# Shaping an antibody interface against a DUF4262 protein

The starting design was an antibody Fv whose heavy chain (HC) and light chain (LC) lay on either side of a helix in the target, a DUF4262 domain-containing protein. Every structure described here was computed, and each reported effect rests on a model's assessment of the interface rather than on measurement.

Target sequence: MEKIKAGIEHYGWYVIQVLEDDNNPPFGYSIGLFETFGHPEVLIVGLKLELIHSLINIIGEQIRNGETFQESHFYSDILTNYQCYFTSVNPESYNDYVYQAINYYNESNFPLLQYIYPTVKGIYPWEAEWPEEIAYLQPILGKSPYA

Starting design: VH: EVQLVQSGPELKKPGASVKVSCKASGYTFIDDDINWVRQAPGQGLEWMGWIVEIGRITTYADDFKGRFVFSLDTSVSTAYLQISSLKAEDTAVYYCERDYYYDNWGQGTLVTVSS VL: DIQVTQSPSSLSASVGDRVTITCITSTDDTLYSNWYQQKPGKVPKLLISGTTKLQPGVPSRFSGSGSGTDFTLTISSLQPEDVATYYCLQYYGESPTFGQGTKVEIK

A model of the two together, with the target as the first chain:
Amino acid sequence: MEKIKAGIEHYGWYVIQVLEDDNNPPFGYSIGLFETFGHPEVLIVGLKLELIHSLINIIGEQIRNGETFQESHFYSDILTNYQCYFTSVNPESYNDYVYQAINYYNESNFPLLQYIYPTVKGIYPWEAEWPEEIAYLQPILGKSPYA
Amino acid sequence: EVQLVQSGPELKKPGASVKVSCKASGYTFIDDDINWVRQAPGQGLEWMGWIVEIGRITTYADDFKGRFVFSLDTSVSTAYLQISSLKAEDTAVYYCERDYYYDNWGQGTLVTVSS
Amino acid sequence: DIQVTQSPSSLSASVGDRVTITCITSTDDTLYSNWYQQKPGKVPKLLISGTTKLQPGVPSRFSGSGSGTDFTLTISSLQPEDVATYYCLQYYGESPTFGQGTKVEIK
């Protein structure tokens, strides 16, 4: 908790990284984007932890510079040559993922977006072409565009 | 199977530049990174940084911010390390390495910087 | 970048001895450690990933443990083919850091 408070005070947000285990993909999320900027926290599931950390920092710096990312929107300008999508995380998923954010805010009433990434060919997890060998890596924790 | 094949040894003078290539074969479409690792003669391993295809995100270790530049050319599945303003202390073997999960290392590229 | 202190820098032991190599980080933020073996003239080989996961084809005499600041590679019974230099790679945030290495020799 002290490191989280210090990171938020110094940088505006802190990044939590959670190592994979036999049954669960790795994931990470921000704490402090909501307190510092009024922006939803950001959750990323299924990427290498180092990359998750970099992506959350990239998103955080864009938010610091005035960007606002909204649920149910595609964005093409966060990363060079890659699209992404944001969805609001269902409240029932908060306890499975963002435990330290719940502790920091003392409740689950902070907004949370899932950053959803496609394959290098632009295929998203809700598409039929999403590769079977990686299907478990990115569960969709909110509404998809076609649901 | 995935293989990383690096360009051959380089002999350079101080002040010159060098570009080491690392060609991946058998590469998959998942968000693999390429790490660069330096080993000076008789010395230990130093992690220099990494580059990943998604967004061309780069991270450099503190000692390698400046003269060291990573890049990718996805059309030929090749990662590059460019070193500018070469110094004698840049003499080392430079490895590319993919993802700790699969333990794939290039064979190393010896860069020698001497007068 | 975190600081990593690997100890000992070298050791000499007999065949069959238990060997312990330790990496200590400057902060307790290390998420996990990997352990690499490098024989002279060869590229490094991953032995242990994620602090404890033995890689395929690596003998079971190798094991890894640790958390917080202290991470350890253990060779339960040293064999002649284990003569090498061993490195930890400590992961924190976006930038892992190698320990300086431990040269293991047979008496």

Numbering runs sequentially along each chain; binder residues carry HC or LC, and unmarked residues belong to the target. In CDR-H2, HC Trp50, HC Val52, HC Ile54 and HC Ile57 covered a largely hydrophobic patch formed by Leu51, Leu55, Ile58, Leu79 and Tyr82. HC Asp33 made a salt bridge with Lys48, as LC Asp28 and LC Asp29 did with Lys3. The light chain also met Gln17, Leu19 and the polar face of the helix, from Glu50 to Asn57.

Each design was compared with the incumbent, the best design up to that point.

## The two faces of the helix

The first swap was LC Glu94Tyr, in CDR-L3, where the glutamate hydrogen-bonded to His53, Ser54 and Asn57. When it was introduced, predicted binding was essentially unchanged, and the starting design stayed. The tyrosine kept only packing against His53, while HC Ile30 picked up Thr119. The lost hydrogen bonds may have been worth little, as is common where water competes for polar groups.

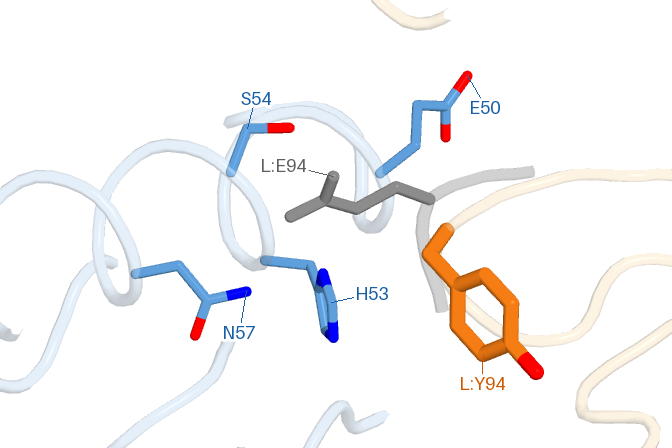
LC Glu94Tyr beside Glu50, His53, Ser54 and Asn57, with the old side chain gray, the new one orange and target residues blue. Throughout, dashed lines are the polar contacts of just the one model drawn; only those that persist from model to model count as bonds in the text.

HC Ile54Gly altered a CDR-H2 residue that rested against Leu51, Leu79 and Tyr82. Predicted binding after this swap was far weaker. Glycine made no lasting contact, and neighbouring HC Glu53 met the two leucines instead. A charged side chain was probably a poor substitute for hydrophobic bulk, and glycine may also have loosened the loop.

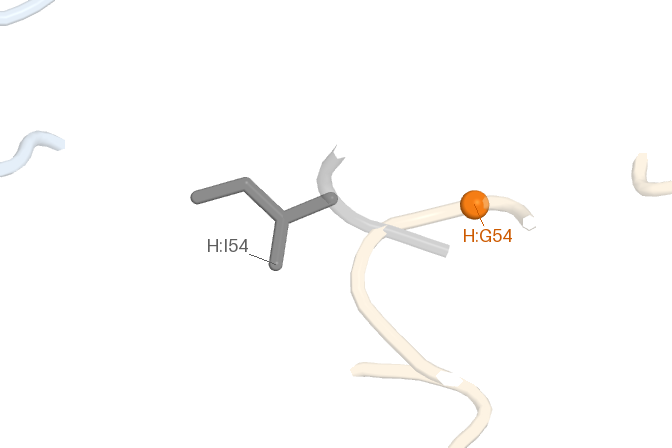
HC Ile54Gly, with the earlier binder superimposed on the new pose.

The next design combined LC Leu31Phe, at a CDR-L1 residue lying against Gln17, with LC Glu94Pro, at the glutamate bonded to the helix. This binder was predicted to underperform the incumbent. Phenylalanine still met Gln17, but proline only grazed Glu50, and the backbone hydrogen bond from LC Gly93 to Gln17 disappeared. New contacts from HC Ile30 to Thr119 and HC Glu53 to Val120 did not compensate. Proline may have distorted CDR-L3, although the bulkier phenylalanine could also have been responsible.

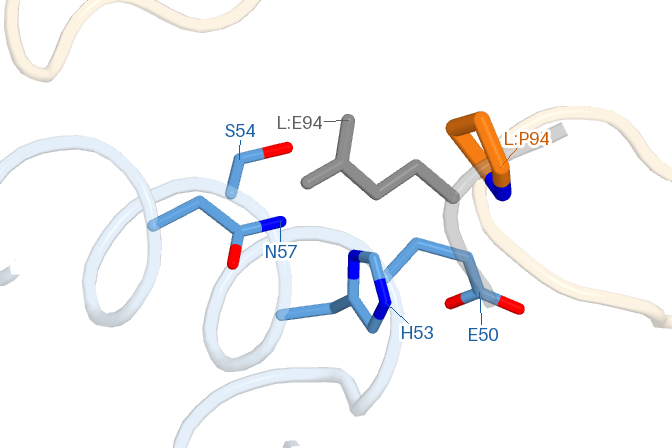
LC Glu94Pro with Glu50, His53, Ser54 and Asn57.

The same two positions, facing Gln17 and the helix, then received LC Leu31Val and LC Glu94Asp. As a result, predicted affinity increased, and this design became the incumbent. Valine retained Gln17, while aspartate only brushed His53 and Asn57. HC Ile30 gained Val120, and HC Phe29 lost Pro131. Shorter side chains may have let the Fv settle differently, but the contacts offered no clear explanation, and neither swap could be credited alone.

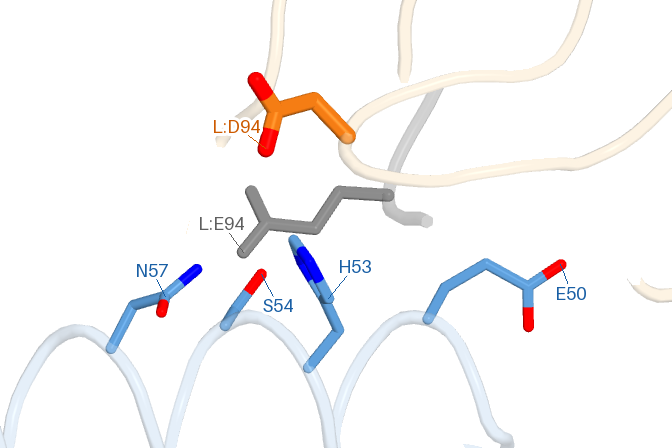
LC Glu94Asp with Glu50, His53, Ser54 and Asn57.

## CDR-H1 and the light-chain flank

One design joined HC Phe29Ile, HC Asp31Leu and LC Tyr32Val. HC Phe29 had lain against Ile134; HC Asp31 had touched Leu47 and hydrogen-bonded to the Lys48 backbone; LC Tyr32 had covered Leu19 and bonded to Glu50. Together the swaps seemed to diminish predicted affinity severely. No reliable pose emerged, so new contacts could not be read. Removing two aromatic rings and two hydrogen-bonding groups at once was plausibly too much.

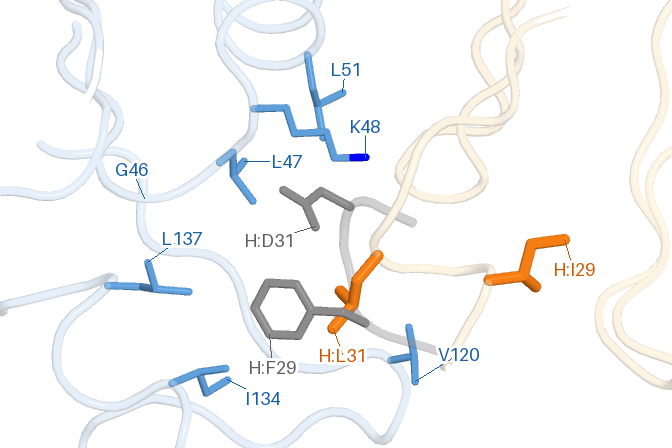
HC Asp31Leu and HC Phe29Ile, laid onto the earlier design's pose, near Leu47, Lys48, Val120 and Ile134.

HC Ile30Pro replaced a CDR-H1 side chain nestled against Tyr117 and Val120. The variant was predicted to be on a par with the incumbent and was not kept. Proline made only glancing contact with Val120, and HC Ile54 lost Leu51 and Leu79. Why these losses cost so little was unclear, though a stiffer loop might have offset them.

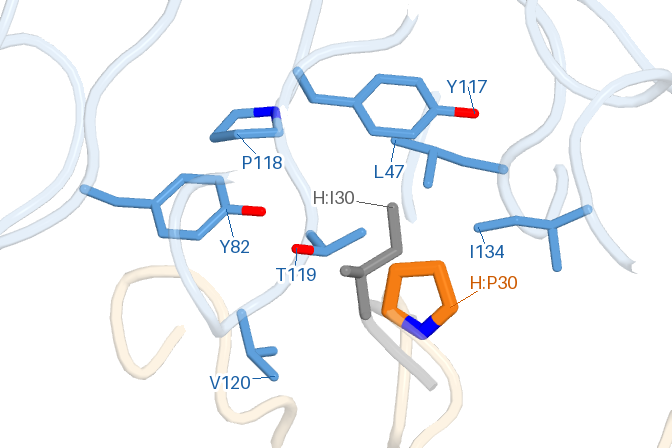
HC Ile30Pro near Tyr117, Pro118, Thr119 and Val120.

LC Val31Ser changed the residue packed against Gln17. With this swap in the incumbent, modelled binding was weakened. Serine scarcely reached Gln17 and Leu49. The position appeared to need some nonpolar surface, which can lie along the methylene groups of glutamine and which serine largely lacks.

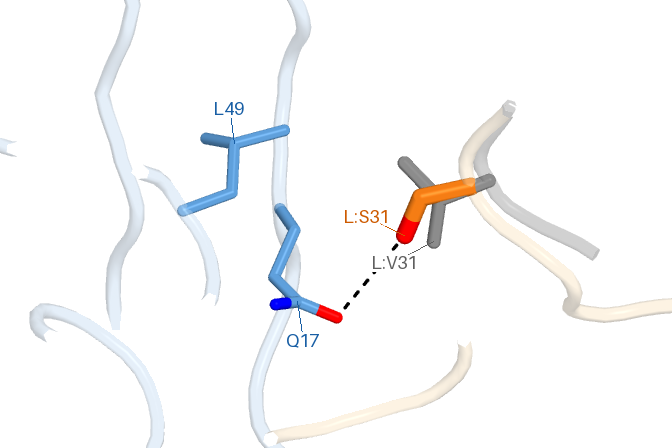
LC Val31Ser beside Gln17 and Leu49.

HC Ile30Trp, HC Trp50Tyr and LC Gly50Asp came together. The isoleucine had met Tyr117 and Val120, the tryptophan had covered Glu50 and Leu51, and the CDR-L2 glycine had just reached Leu19. Binding afterwards was predicted to be much weaker, and the model could not place the binder with confidence. Crowding at HC 30, reduced coverage of the helix and a charge beside Leu19 were all possible causes.

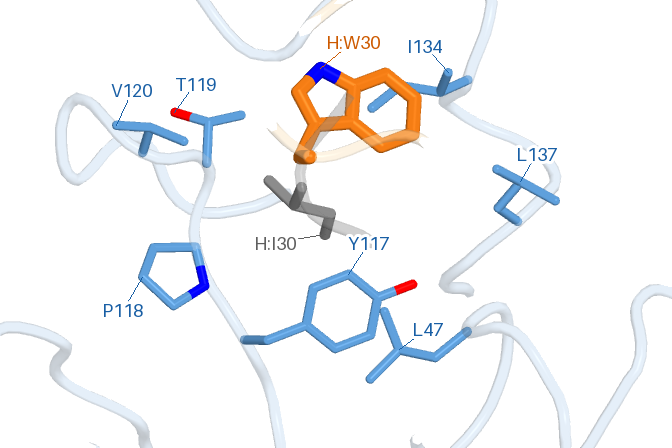
HC Ile30Trp amid Leu47, Tyr117, Val120 and Ile134.

HC Phe29Tyr added a hydroxyl to the CDR-H1 ring resting on Ile134. The binder outperformed the incumbent in the prediction and replaced it. Tyrosine made the same contact, so the packing did not explain the gain. Its hydroxyl may simply have suited a partly exposed edge.

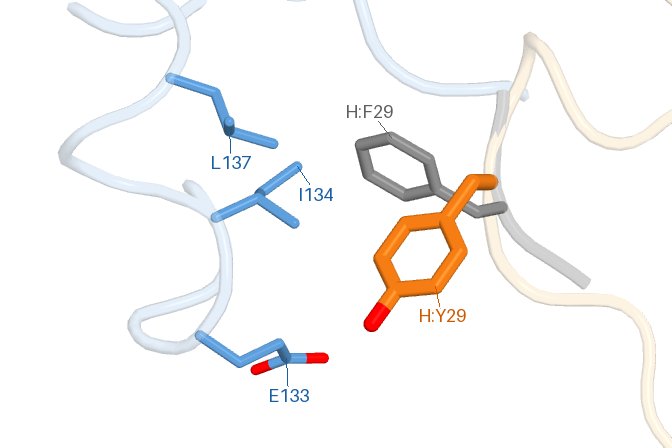
HC Phe29Tyr near Glu133, Ile134 and Leu137.

## CDR-L3, CDR-H3 and their polar neighbours

HC Tyr101Leu, at a CDR-H3 residue with no consistent target contact, was paired with LC Tyr91His, at a ring lying against Glu50. Predicted affinity held, and the incumbent remained. Leucine likewise stayed clear of the target, while histidine hydrogen-bonded to Glu50. Packing seemed to have been traded for a polar contact of similar worth.

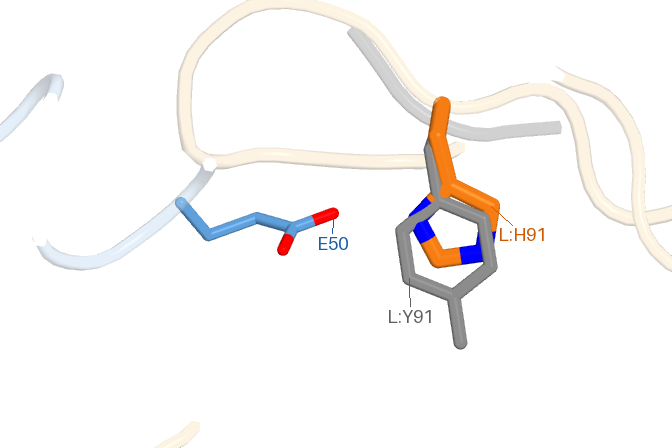
LC Tyr91His beside Glu50.

HC Tyr29His was then combined with LC Gly93Arg. The tyrosine had touched Ile134, and the glycine backbone had bonded to Gln17. The pair seemed to leave predicted affinity intact and was not adopted. Histidine packed against Pro131, Glu133 and Ile134, hydrogen-bonded to Glu133 and formed a backbone bond with Val120. Arginine kept the Gln17 bond and reached His53, but HC Ile30 lost its packing on Val120. The extra contacts perhaps only repaid the cost of desolvating and ordering these side chains.

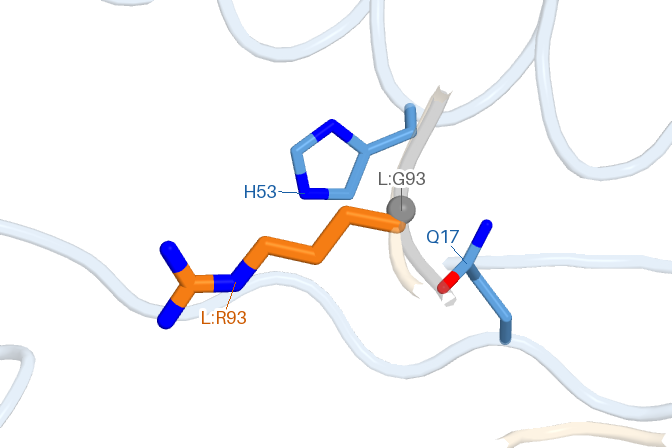
LC Gly93Arg with Gln17 and His53.

Another design carried HC Asp33Ser, HC Glu53Asp and HC Tyr100Arg. HC Asp33 had held the Lys48 salt bridge, HC Glu53 had skimmed Tyr82 and Val120, and HC Tyr100 had lacked a stable partner. This variant gave a predicted affinity gain and became the incumbent. Serine hydrogen-bonded to Lys48 and aspartate to Tyr82, while arginine lay along Lys48 and bonded to the Gly46 backbone. HC Val52 lost Leu51, and HC Ile57 lost Leu55. Arginine's long reach plausibly brought CDR-H3 into the interface, though its share could not be separated from the others.

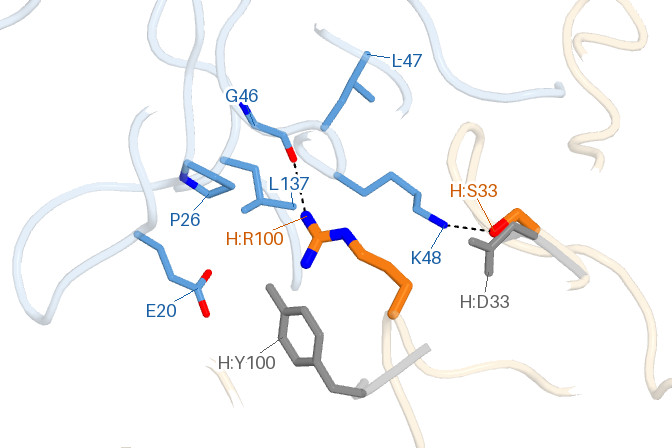
HC Tyr100Arg and HC Asp33Ser near Gly46, Leu47 and Lys48, with the earlier binder laid onto the new pose.

HC Arg100Asp changed that arginine, accompanied by LC Asp94Tyr at a residue now touching Glu50 and bonded to Ser54. When both entered the incumbent, predicted binding was weakened. The new aspartate had no steady partner, and the tyrosine met only His53. HC Asp31 and HC Asp99 gained backbone bonds to Lys48, and HC Ile57 regained Leu55. Aspartate is short and cannot donate hydrogen bonds to a backbone carbonyl, so losing arginine was a likely cause. However, tyrosine at LC 94 had been neutral only against glutamate and might also have contributed.

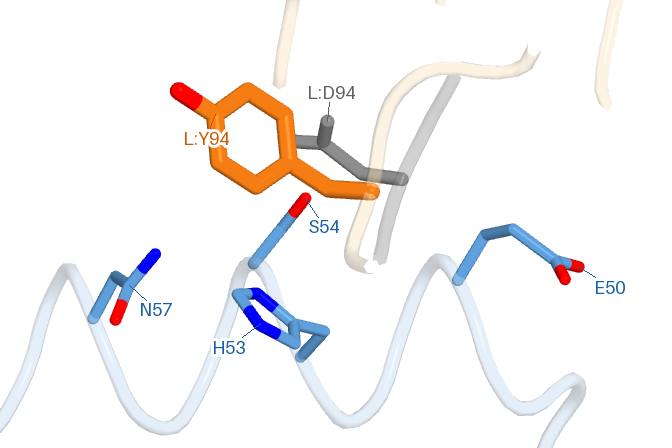
LC Asp94Tyr with Glu50, His53, Ser54 and Asn57.

## CDR-H2 and the hydrophobic patch

HC Ile54Leu moved the branch point of the side chain covering Leu51, Leu79 and Tyr82. Predicted binding after the swap was about the same, so isoleucine stayed. Leucine kept Leu79 and Tyr82 but released Leu51, which HC Val52 took up, and HC Ile57 recovered Leu55. Similar hydrophobic volume apparently gave similar coverage.

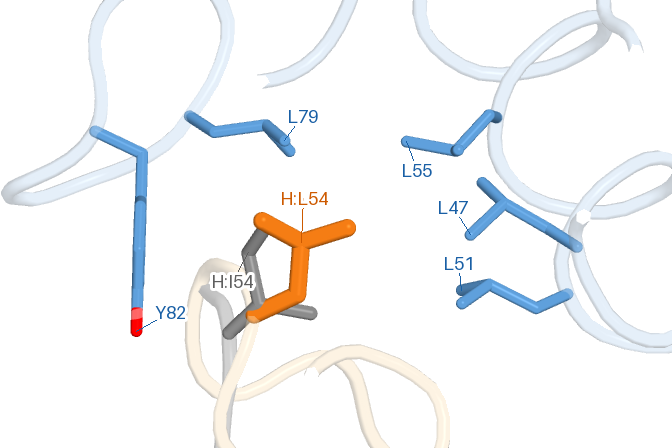
HC Ile54Leu among Leu51, Leu55, Leu79 and Tyr82.

HC Ile54Tyr placed an aromatic ring where isoleucine met those same three residues. This binder was predicted to outperform the incumbent and was kept. Tyrosine retained all three contacts, added Leu55 and hydrogen-bonded to Tyr115. HC Asp53 and HC Gly55 formed backbone bonds to Asn81, and HC Ile30 reached Pro118. The ring probably filled the patch more completely while its hydroxyl found a partner, consistent with the trend from glycine through the aliphatic residues.

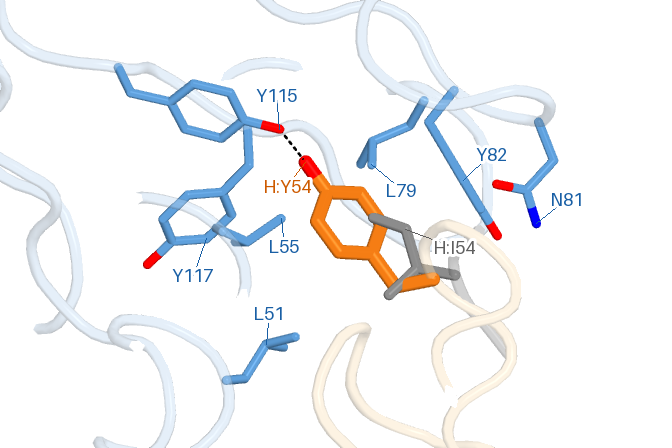
HC Ile54Tyr with Leu51, Leu55, Leu79, Asn81, Tyr82 and Tyr115.

## The interface as a whole

The best design carried HC Phe29Tyr, HC Asp33Ser, HC Glu53Asp, HC Ile54Tyr, HC Tyr100Arg, LC Leu31Val and LC Glu94Asp. Its interface was modelled with confidence, and its predicted binding was far better than at the start.

Final design: VH: EVQLVQSGPELKKPGASVKVSCKASGYTYIDDSINWVRQAPGQGLEWMGWIVDYGRITTYADDFKGRFVFSLDTSVSTAYLQISSLKAEDTAVYYCERDRYYDNWGQGTLVTVSS VL: DIQVTQSPSSLSASVGDRVTITCITSTDDTVYSNWYQQKPGKVPKLLISGTTKLQPGVPSRFSGSGSGTDFTLTISSLQPEDVATYYCLQYYGDSPTFGQGTKVEIK

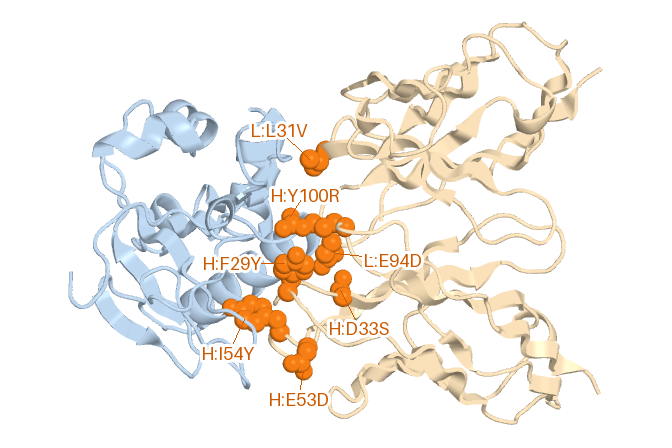
The final complex, with the target pale blue, the binder pale orange and side chains that differ from the start as orange spheres.

The predictions favored a large hydrophobic side chain at HC 54, ideally a tyrosine covering Leu51, Leu55, Leu79 and Tyr82 and bonding to Tyr115. They also favored tyrosine at HC 29 beside Ile134 and a compact nonpolar residue at LC 31 against Gln17. Arginine at HC 100, reaching the Gly46 and Leu47 backbone, was favored in company with HC Ser33 and HC Asp53, as was LC Asp94 with LC Val31. The salt bridges from LC Asp28 and LC Asp29 to Lys3 persisted but were never tested.

The predictions argued against glycine at HC 54 and serine at LC 31. Combinations that replaced HC Trp50, or HC Asp31 and LC Tyr32, fared very poorly, making these residues prudent to keep, and proline at LC 94 and aspartate at HC 100 were suspect. Well-fitted nonpolar packing, bordered by hydrogen bonds, was a better guide to predicted binding than added contacts alone.